User: The target is a PTS EIIB type-2 domain-containing protein from Bacillota, possibly a single domain of it: MLKIVTVCGLGVGSSLIMKITVDNAMAQLGVKCNIEHWDMGTVKGKECDLIVTTNGFKKQFADQDNVVFVENIVDVNEMKKALKTYLEAKSLL

The starting minibinder has 90 residues: SIKRRAIRLFEKYFEEFVEDFRKFLRRRGLSDRQIRRFKRRMRRIGREVLREYVRKENFDDFDLTSKLRFVYEVFERIREKMMEEVKKEQ

Predicted complex (target, then binder):
């Protein structure tokens, strides 16, 4: 079971909004996963397989290769394309 | 049926949204009593905003993208109204 963490610093509730988008994108890809949403201050200590976040946080995650970045947190098609690319590169899809 | 699916999608995540806001209020130093009042207000505001958006939305053209946009817009409006309430407490 792939463990995904969503994190977004755009305000209270934004990481949940991203979780909703990821949940729907992963369902369309047919990949089972467990998704938790966290704020930026606590995400670094989480055990997870994949972090999904926004382009504004590329510097904060520069030392990790298990991060997917998106521009629009409610664009399910962008999210699906980004997740598919990552999963294929990791031979998980 | 399409309208009901959009409402169900919102309802699936609403209590997680309330919990996120509770944590936010706690970090700002609000008391347990204040947070209980805000949670009641948030639920009332949530119902009002949801009804407003359901009334004005054209469900005949609803697809998955529109359903997600609906849910996002409802949550953003609720957040806006709740932040106004927080400012009044300052």
């Amino acid at each position: 079971m792939l463990k995904i963490v969503t994190v977004c610093g755009l305000g209270v509730g934004s990481s949940l909004i991203m979780k909703i988008t990821v949940d729907n994108a992963m369902a369309q890809l047919g990949v089972k996963c467990n998704i938790e949403h966290w704020d930026m201050g606590t995400v670094k200590g989480k055990e997870c397989d994949l972090i999904v976040t926004t382009n504004g946080f590329k510097k904060q995650f520069a030392d990790q290769d298990n991060v997917v970045f998106v521009e629009n947190i409610v664009d399910v098609n962008e999210m699906k394309k980004a997740l598919k690319t990552y999963l294929e590169a990791k031979s998980l899809l | 049926s399409i309208k009901r699916r959009a409402i169900r999608l919102f309802e699936k995540y609403f209590e997680e949204f309330v919990e996120d806001f509770r944590k936010f209020l706690r970090r700002r130093g609000l008391s347990d009593r204040q947070i209980r009042r805000f949670k009641r207000r948030m639920r009332r505001i949530g119902r009002e905003v949801l009804r407003e958006y359901v009334r004005k939305e054209n469900f005949d053209d609803f697809d998955l993208t529109s359903k997600l946009r609906f849910v996002y817009e409802v949550f953003e409006r609720i957040r806006e109204k709740m932040m106004e309430e927080v400012k009044k407490e300052q």

Where do the two meet?

Reply: Binder helices 1 and 3 cover a largely hydrophobic patch, formed by the target's helical L16, I17, I20 and V76 and its loop residues V12, G13 and V74. The target's K19, D23, H37 and D39 offer polar partners. Every structure and effect here comes from a computer model's assessment of the interface, not from measurement. Each trial is compared with the reference, the best design so far.

User: What does F21P+Y72W do to the starting design?

Reply: The pair is predicted to weaken binding greatly. In the reference, binder F21 rests on target V12, and binder Y72 on target I17 and V74; the variant cannot be placed reliably. Proline may disrupt helix 1, or tryptophan may crowd its neighbours, but the trial cannot separate the two.

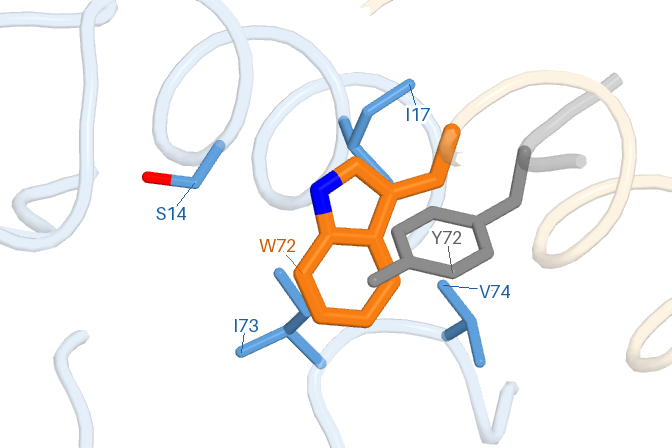
Y72W is shown with the old side chain gray, the new one orange, and target S14, I17, I73 and V74 blue. In every panel, a dashed line is a polar contact in that particular model; some don't hold up in repeat predictions, and the text doesn't count them.

User: What about F24Y?

Reply: Predicted binding is about the same, and the reference stays. Either ring lies against target V12 from helix 1, so the added hydroxyl seems to have room but no useful role.

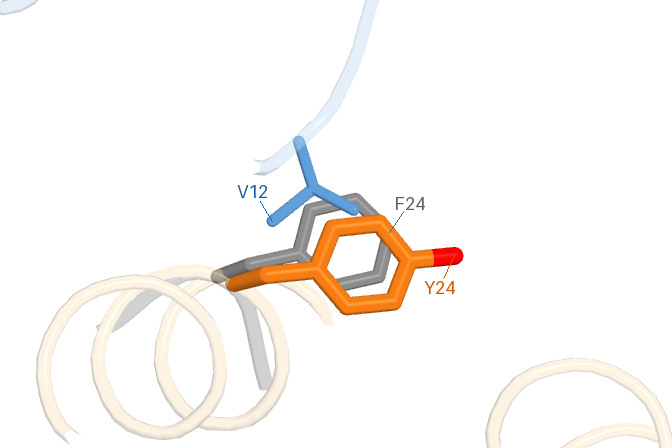
F24Y is shown beside target V12.

User: How does Y72M fare?

Reply: It is predicted to bind more weakly. Methionine keeps the contacts with target I17 and V74 and adds I73, while binder L68 gains target I20 and T21. Over on helix 1, however, K12 and Y13 lose their polar bonds to target D23, and binder F17 leaves target L16. The rigid ring may help seat the binder as a whole.

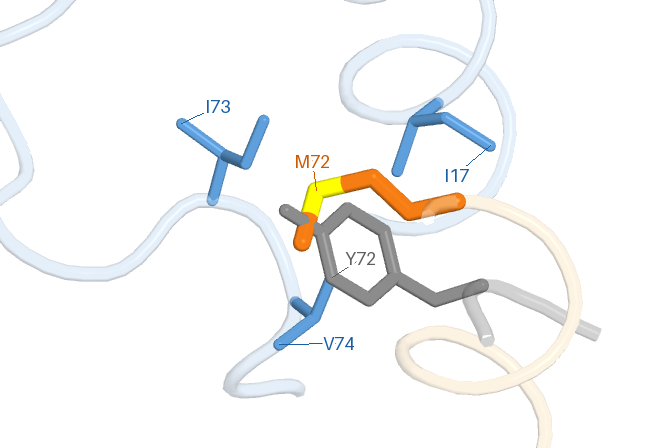
Y72M is shown with target I17, I73 and V74.

User: And F75V, a turn further along helix 3?

Reply: This edit is predicted to weaken binding. Phenylalanine covers target I17 and I20, whereas valine makes no lasting contact, probably because it is too short. Helix 1 also loses the K12 salt bridge to target D23 and some packing against target H37 and L16.

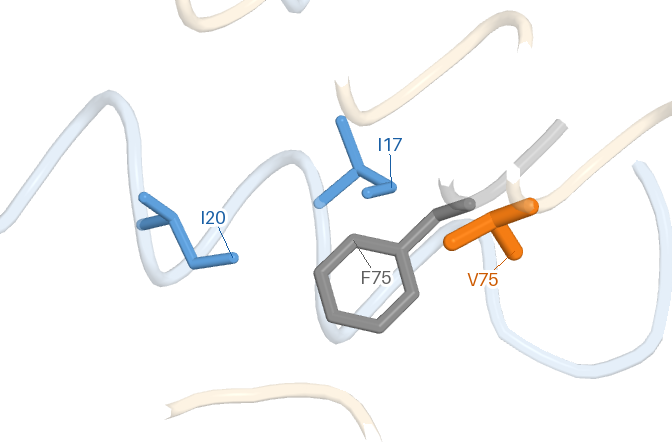
F75V is shown with target I17 and I20.

User: What happens with F17M+V71F?

Reply: The variant is predicted to bind worse. Binder F17 sits against target G13 and L16, but methionine here only grazes G13. At binder position 71, a marginal contact with target I20 becomes an equally marginal one with I17. Binder R69 gains target V74, apparently without making up the difference.

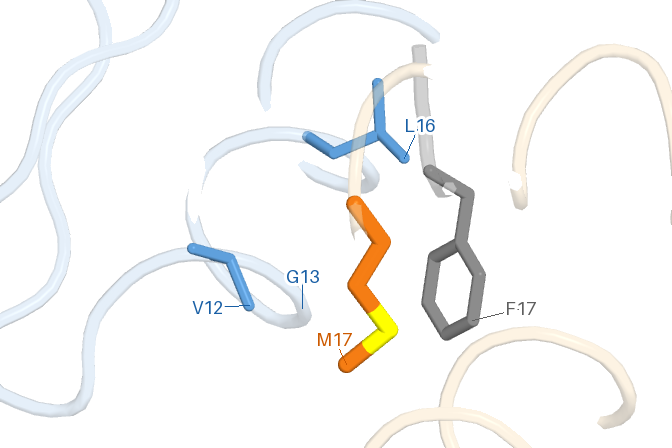
The F17M edit of this pair is shown with target V12, G13 and L16.

User: And F17M alone?

Reply: It is predicted to be tolerated, with binding about level, and is not carried forward. Methionine lies against target L16; binder Y13 gains packing on target D23, while binder F75 loses target I17. This points to V71F as the liability in the previous trial, at least alongside methionine.

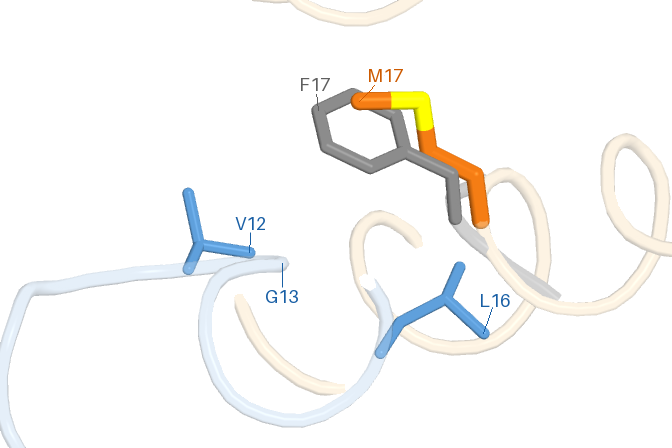
F17M alone is shown with target V12, G13 and L16.

User: What does D20Q+L64Q do?

Reply: Together they are predicted to be damaging. Binder position 20 trades its hydrogen bond to target H37 for packing on V12 and H37. Binder position 64 leaves target Q28, hydrogen-bonds to target N24 and touches V76. Helix 3 gains further contacts, but binder K12 loses target D23 and binder E16 loses target H37. The lost polar bonds may matter, though neither edit is isolated.

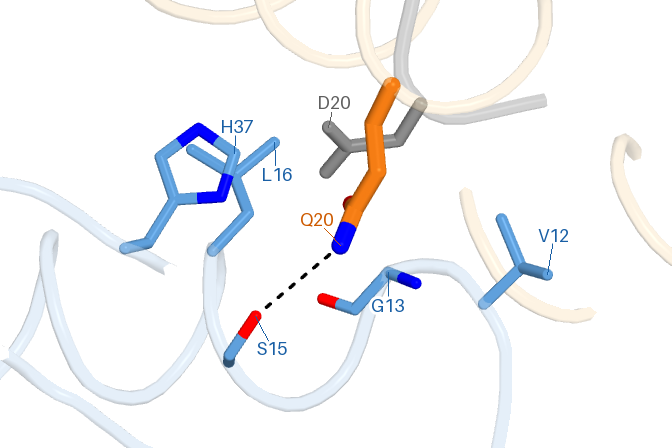
D20Q is shown with target V12, G13, S15, L16 and H37.

User: What about E16A?

Reply: E16A is predicted to strengthen binding, and this design becomes the reference. The glutamate on helix 1 touches target L16 and H37 and forms a salt bridge with target K19; alanine keeps only L16. The bonds from binder K12 and Y13 to target D23 also go, as does the contact of binder F17 with target L16.

In exchange, binder T65 hydrogen-bonds to the backbone of target V76, and binder L68 reaches target I20 and T21. A smaller side chain may let helix 3 settle more favorably. Exposed salt bridges often contribute little, since water competes for both partners.

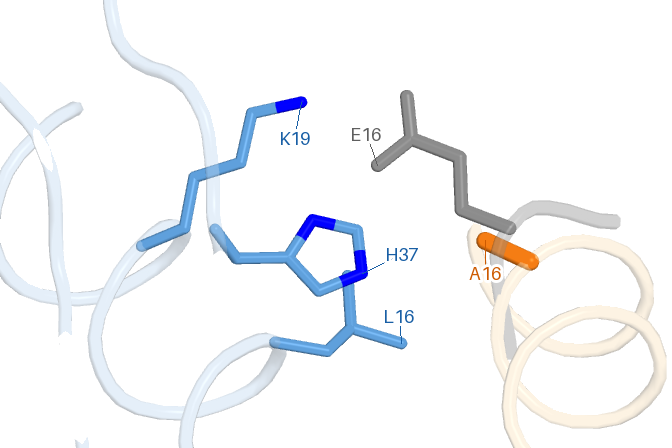
E16A is shown with target L16, K19 and H37.

User: With A16 in place, how does T65L+L68W fare?

Reply: It is predicted to bind far more weakly. In the reference, binder T65 bonds to the target V76 backbone and binder L68 nestles among target I20, T21, V74 and V76. No dependable arrangement emerges for the variant. Leucine lacks threonine's hydroxyl and tryptophan may be too large, so either could be responsible.

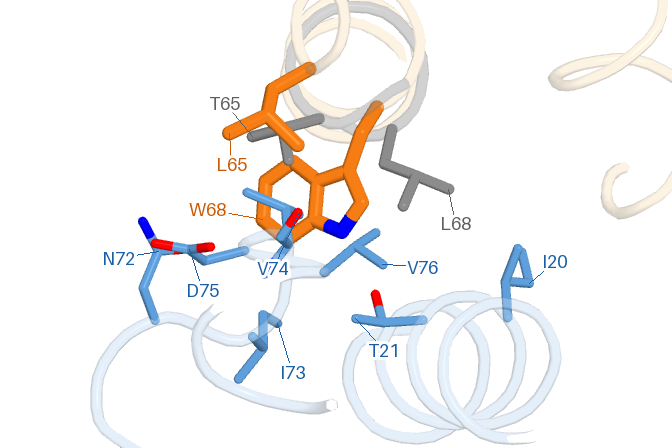
T65L+L68W is laid onto the earlier design's pose, with target I20, T21, N72, I73, V74, D75 and V76.

User: What is the effect of F17N?

Reply: It is predicted to be severely damaging. The reference ring lies over target G13, and with asparagine the binder's placement becomes uncertain. Glycine leaves its backbone open for a side chain to cover. Since methionine is tolerated in the earlier background, the need is probably for a sizeable nonpolar group, aromatic or not.

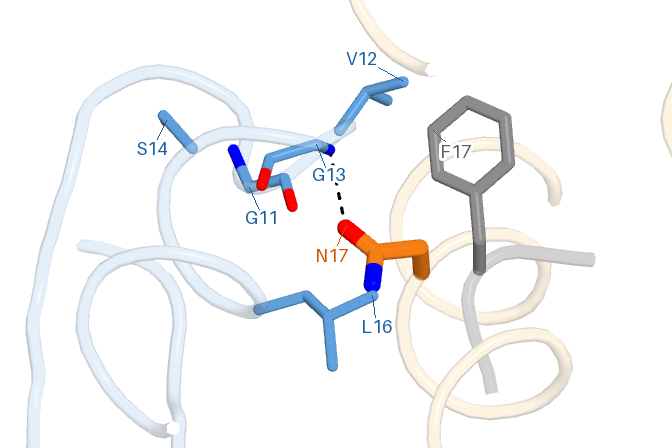
F17N is shown with target G11, V12, G13, S14 and L16.

User: And F21Y?

Reply: This variant is predicted to bind much worse. Tyrosine touches target V12 just as phenylalanine does, while binder Y13 loses target L16 and binder T65 gains target V74. These modest changes do not explain so large an effect. The hydroxyl may be costly to bury here, unlike at binder position 24.

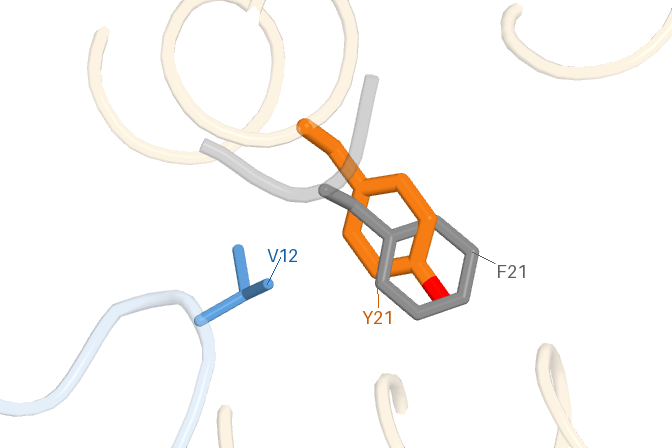
F21Y is shown beside target V12.

User: What does D20I do?

Reply: It is predicted to weaken binding sharply. Isoleucine meets target V12, L16 and H37 but cannot make aspartate's hydrogen bond to H37. Binder Y13 also loses target L16, and binder F21 loses target V12. As with glutamine, extra packing seems a poor trade for that bond, and here it may displace useful neighbours.

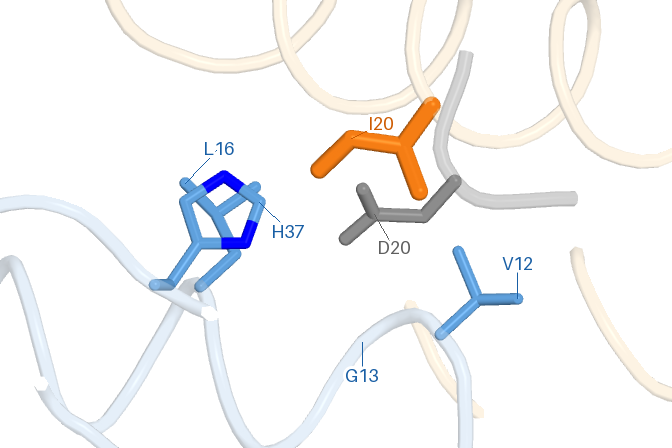
D20I is shown with target V12, G13, L16 and H37.

User: How about Y13V?

Reply: The design is predicted to bind far more weakly. Tyrosine spans target L16 and I20, whereas valine meets target I17 and the binder shifts. Binder D20 moves from target H37 to G11 and the V12 backbone, and binder A16 and F21 lose their contacts. The large ring probably holds helix 1 in register.

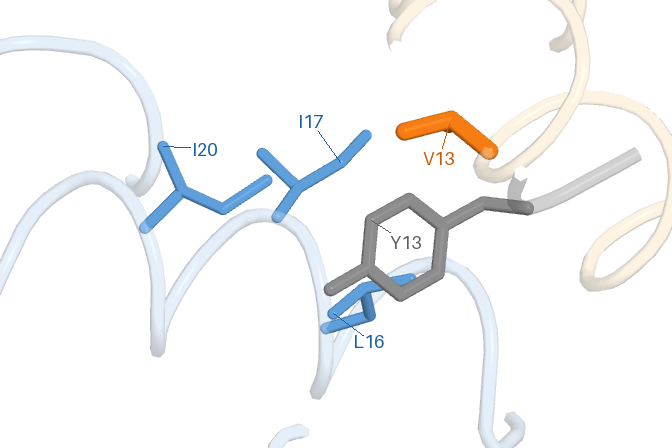
Y13V is shown with target L16, I17 and I20, with the old binder laid onto the new pose.

User: What happens with F21R+Y72L?

Reply: The combination is predicted to be highly damaging. Binder F21 on target V12 and binder Y72 on target I17, I73 and V74 give way to a complex too uncertain to read. A charge beside valine and a shorter reach from helix 3 are both plausible causes.

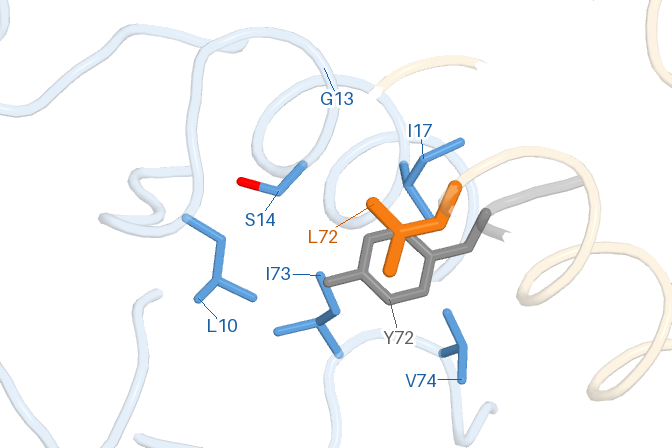
Y72L is shown with target L10, G13, S14, I17, I73 and V74.

User: And L68T+R69F?

Reply: This pair is predicted to bind much worse. Threonine keeps target T21 and V74 but drops leucine's contacts with target I20 and V76. Binder R69 brushes target V74, while phenylalanine finds no stable partner, and binder L64 loses target V76. Thinner hydrophobic coverage may explain it, though neither edit is tested alone.

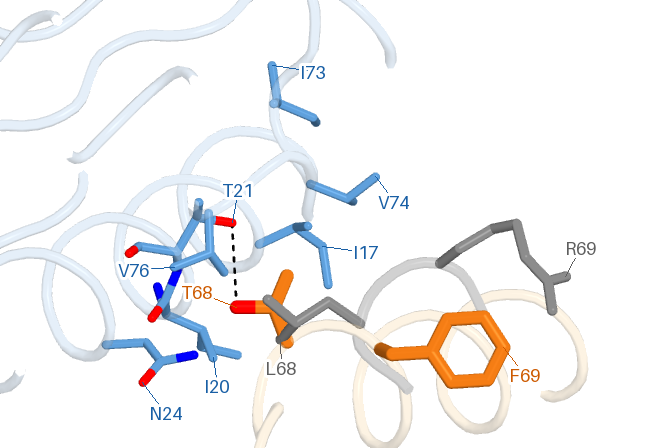
L68T+R69F is shown with target I17, I20, T21, N24, I73, V74 and V76.

User: What about R69P+R79K?

Reply: These edits are predicted to weaken binding greatly. In the reference, binder R69 skims target V74 and binder R79 lies along target G11 and V12; the variant has no trustworthy placement. Proline within helix 3 is the likelier culprit on chemical grounds, but lysine may contribute.

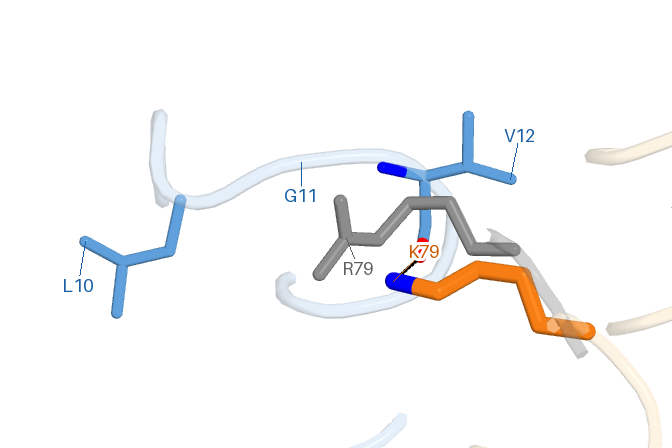
R79K is shown with target L10, G11 and V12.

User: How does L68I+K88R fare?

Reply: It is predicted to bind much more tightly and becomes the reference. Isoleucine keeps target I20, T21 and V74 while giving up V76, and binder T65 and R69 now both press against target V74. Binder position 88 makes no lasting contact with either side chain. Isoleucine's branching may fit helix 3 better against the target loop, but an indirect effect of K88R cannot be excluded.

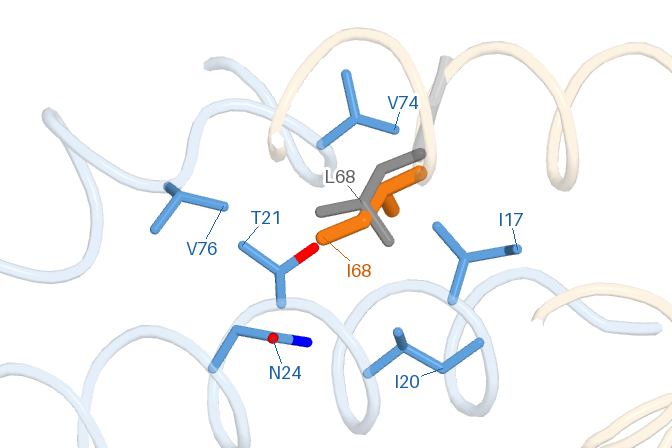
L68I is shown with target I17, I20, T21, N24, V74 and V76.

User: Which design is best overall?

Reply: The one carrying E16A+L68I+K88R, which has a confidently modelled interface and is predicted to bind far better than the start.

Its sequence is: SIKRRAIRLFEKYFEAFVEDFRKFLRRRGLSDRQIRRFKRRMRRIGREVLREYVRKENFDDFDLTSKIRFVYEVFERIREKMMEEVKREQ

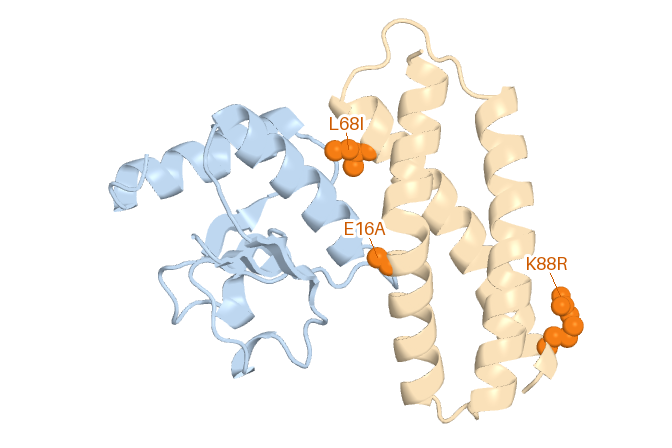
The whole final complex is shown with the target pale blue, the binder pale orange, and the side chains changed by E16A+L68I+K88R as orange spheres.

User: What does this target want from a binder?

Reply: The predictions favor closely fitted hydrophobic packing from two helices. On binder helix 1, that means a large ring at 13 over target L16 and I20, a small residue at 16, phenylalanine or methionine at 17, and phenylalanine at 21 against target V12. Binder position 24 accepts phenylalanine or tyrosine. Aspartate is favored at 20 for its hydrogen bond to target H37, and binder R27 keeps a salt bridge to target D39, though its value is untested.

On binder helix 3, they favor Y72 and F75 over target I17, and a medium aliphatic residue at 68 between target I20, T21 and V74, with isoleucine doing best in the company of binder R88. Binder T65 adds a hydrogen bond to the target V76 backbone.

They argue against valine at binder positions 13 or 75, asparagine at 17, a hydroxyl on the ring at 21, and trading the polar bond at 20 for packing. Paired edits also suggest avoiding helical prolines and bulky rings at 68 or 71. An added contact is no guarantee of tighter predicted binding, because the rest of the interface moves in response.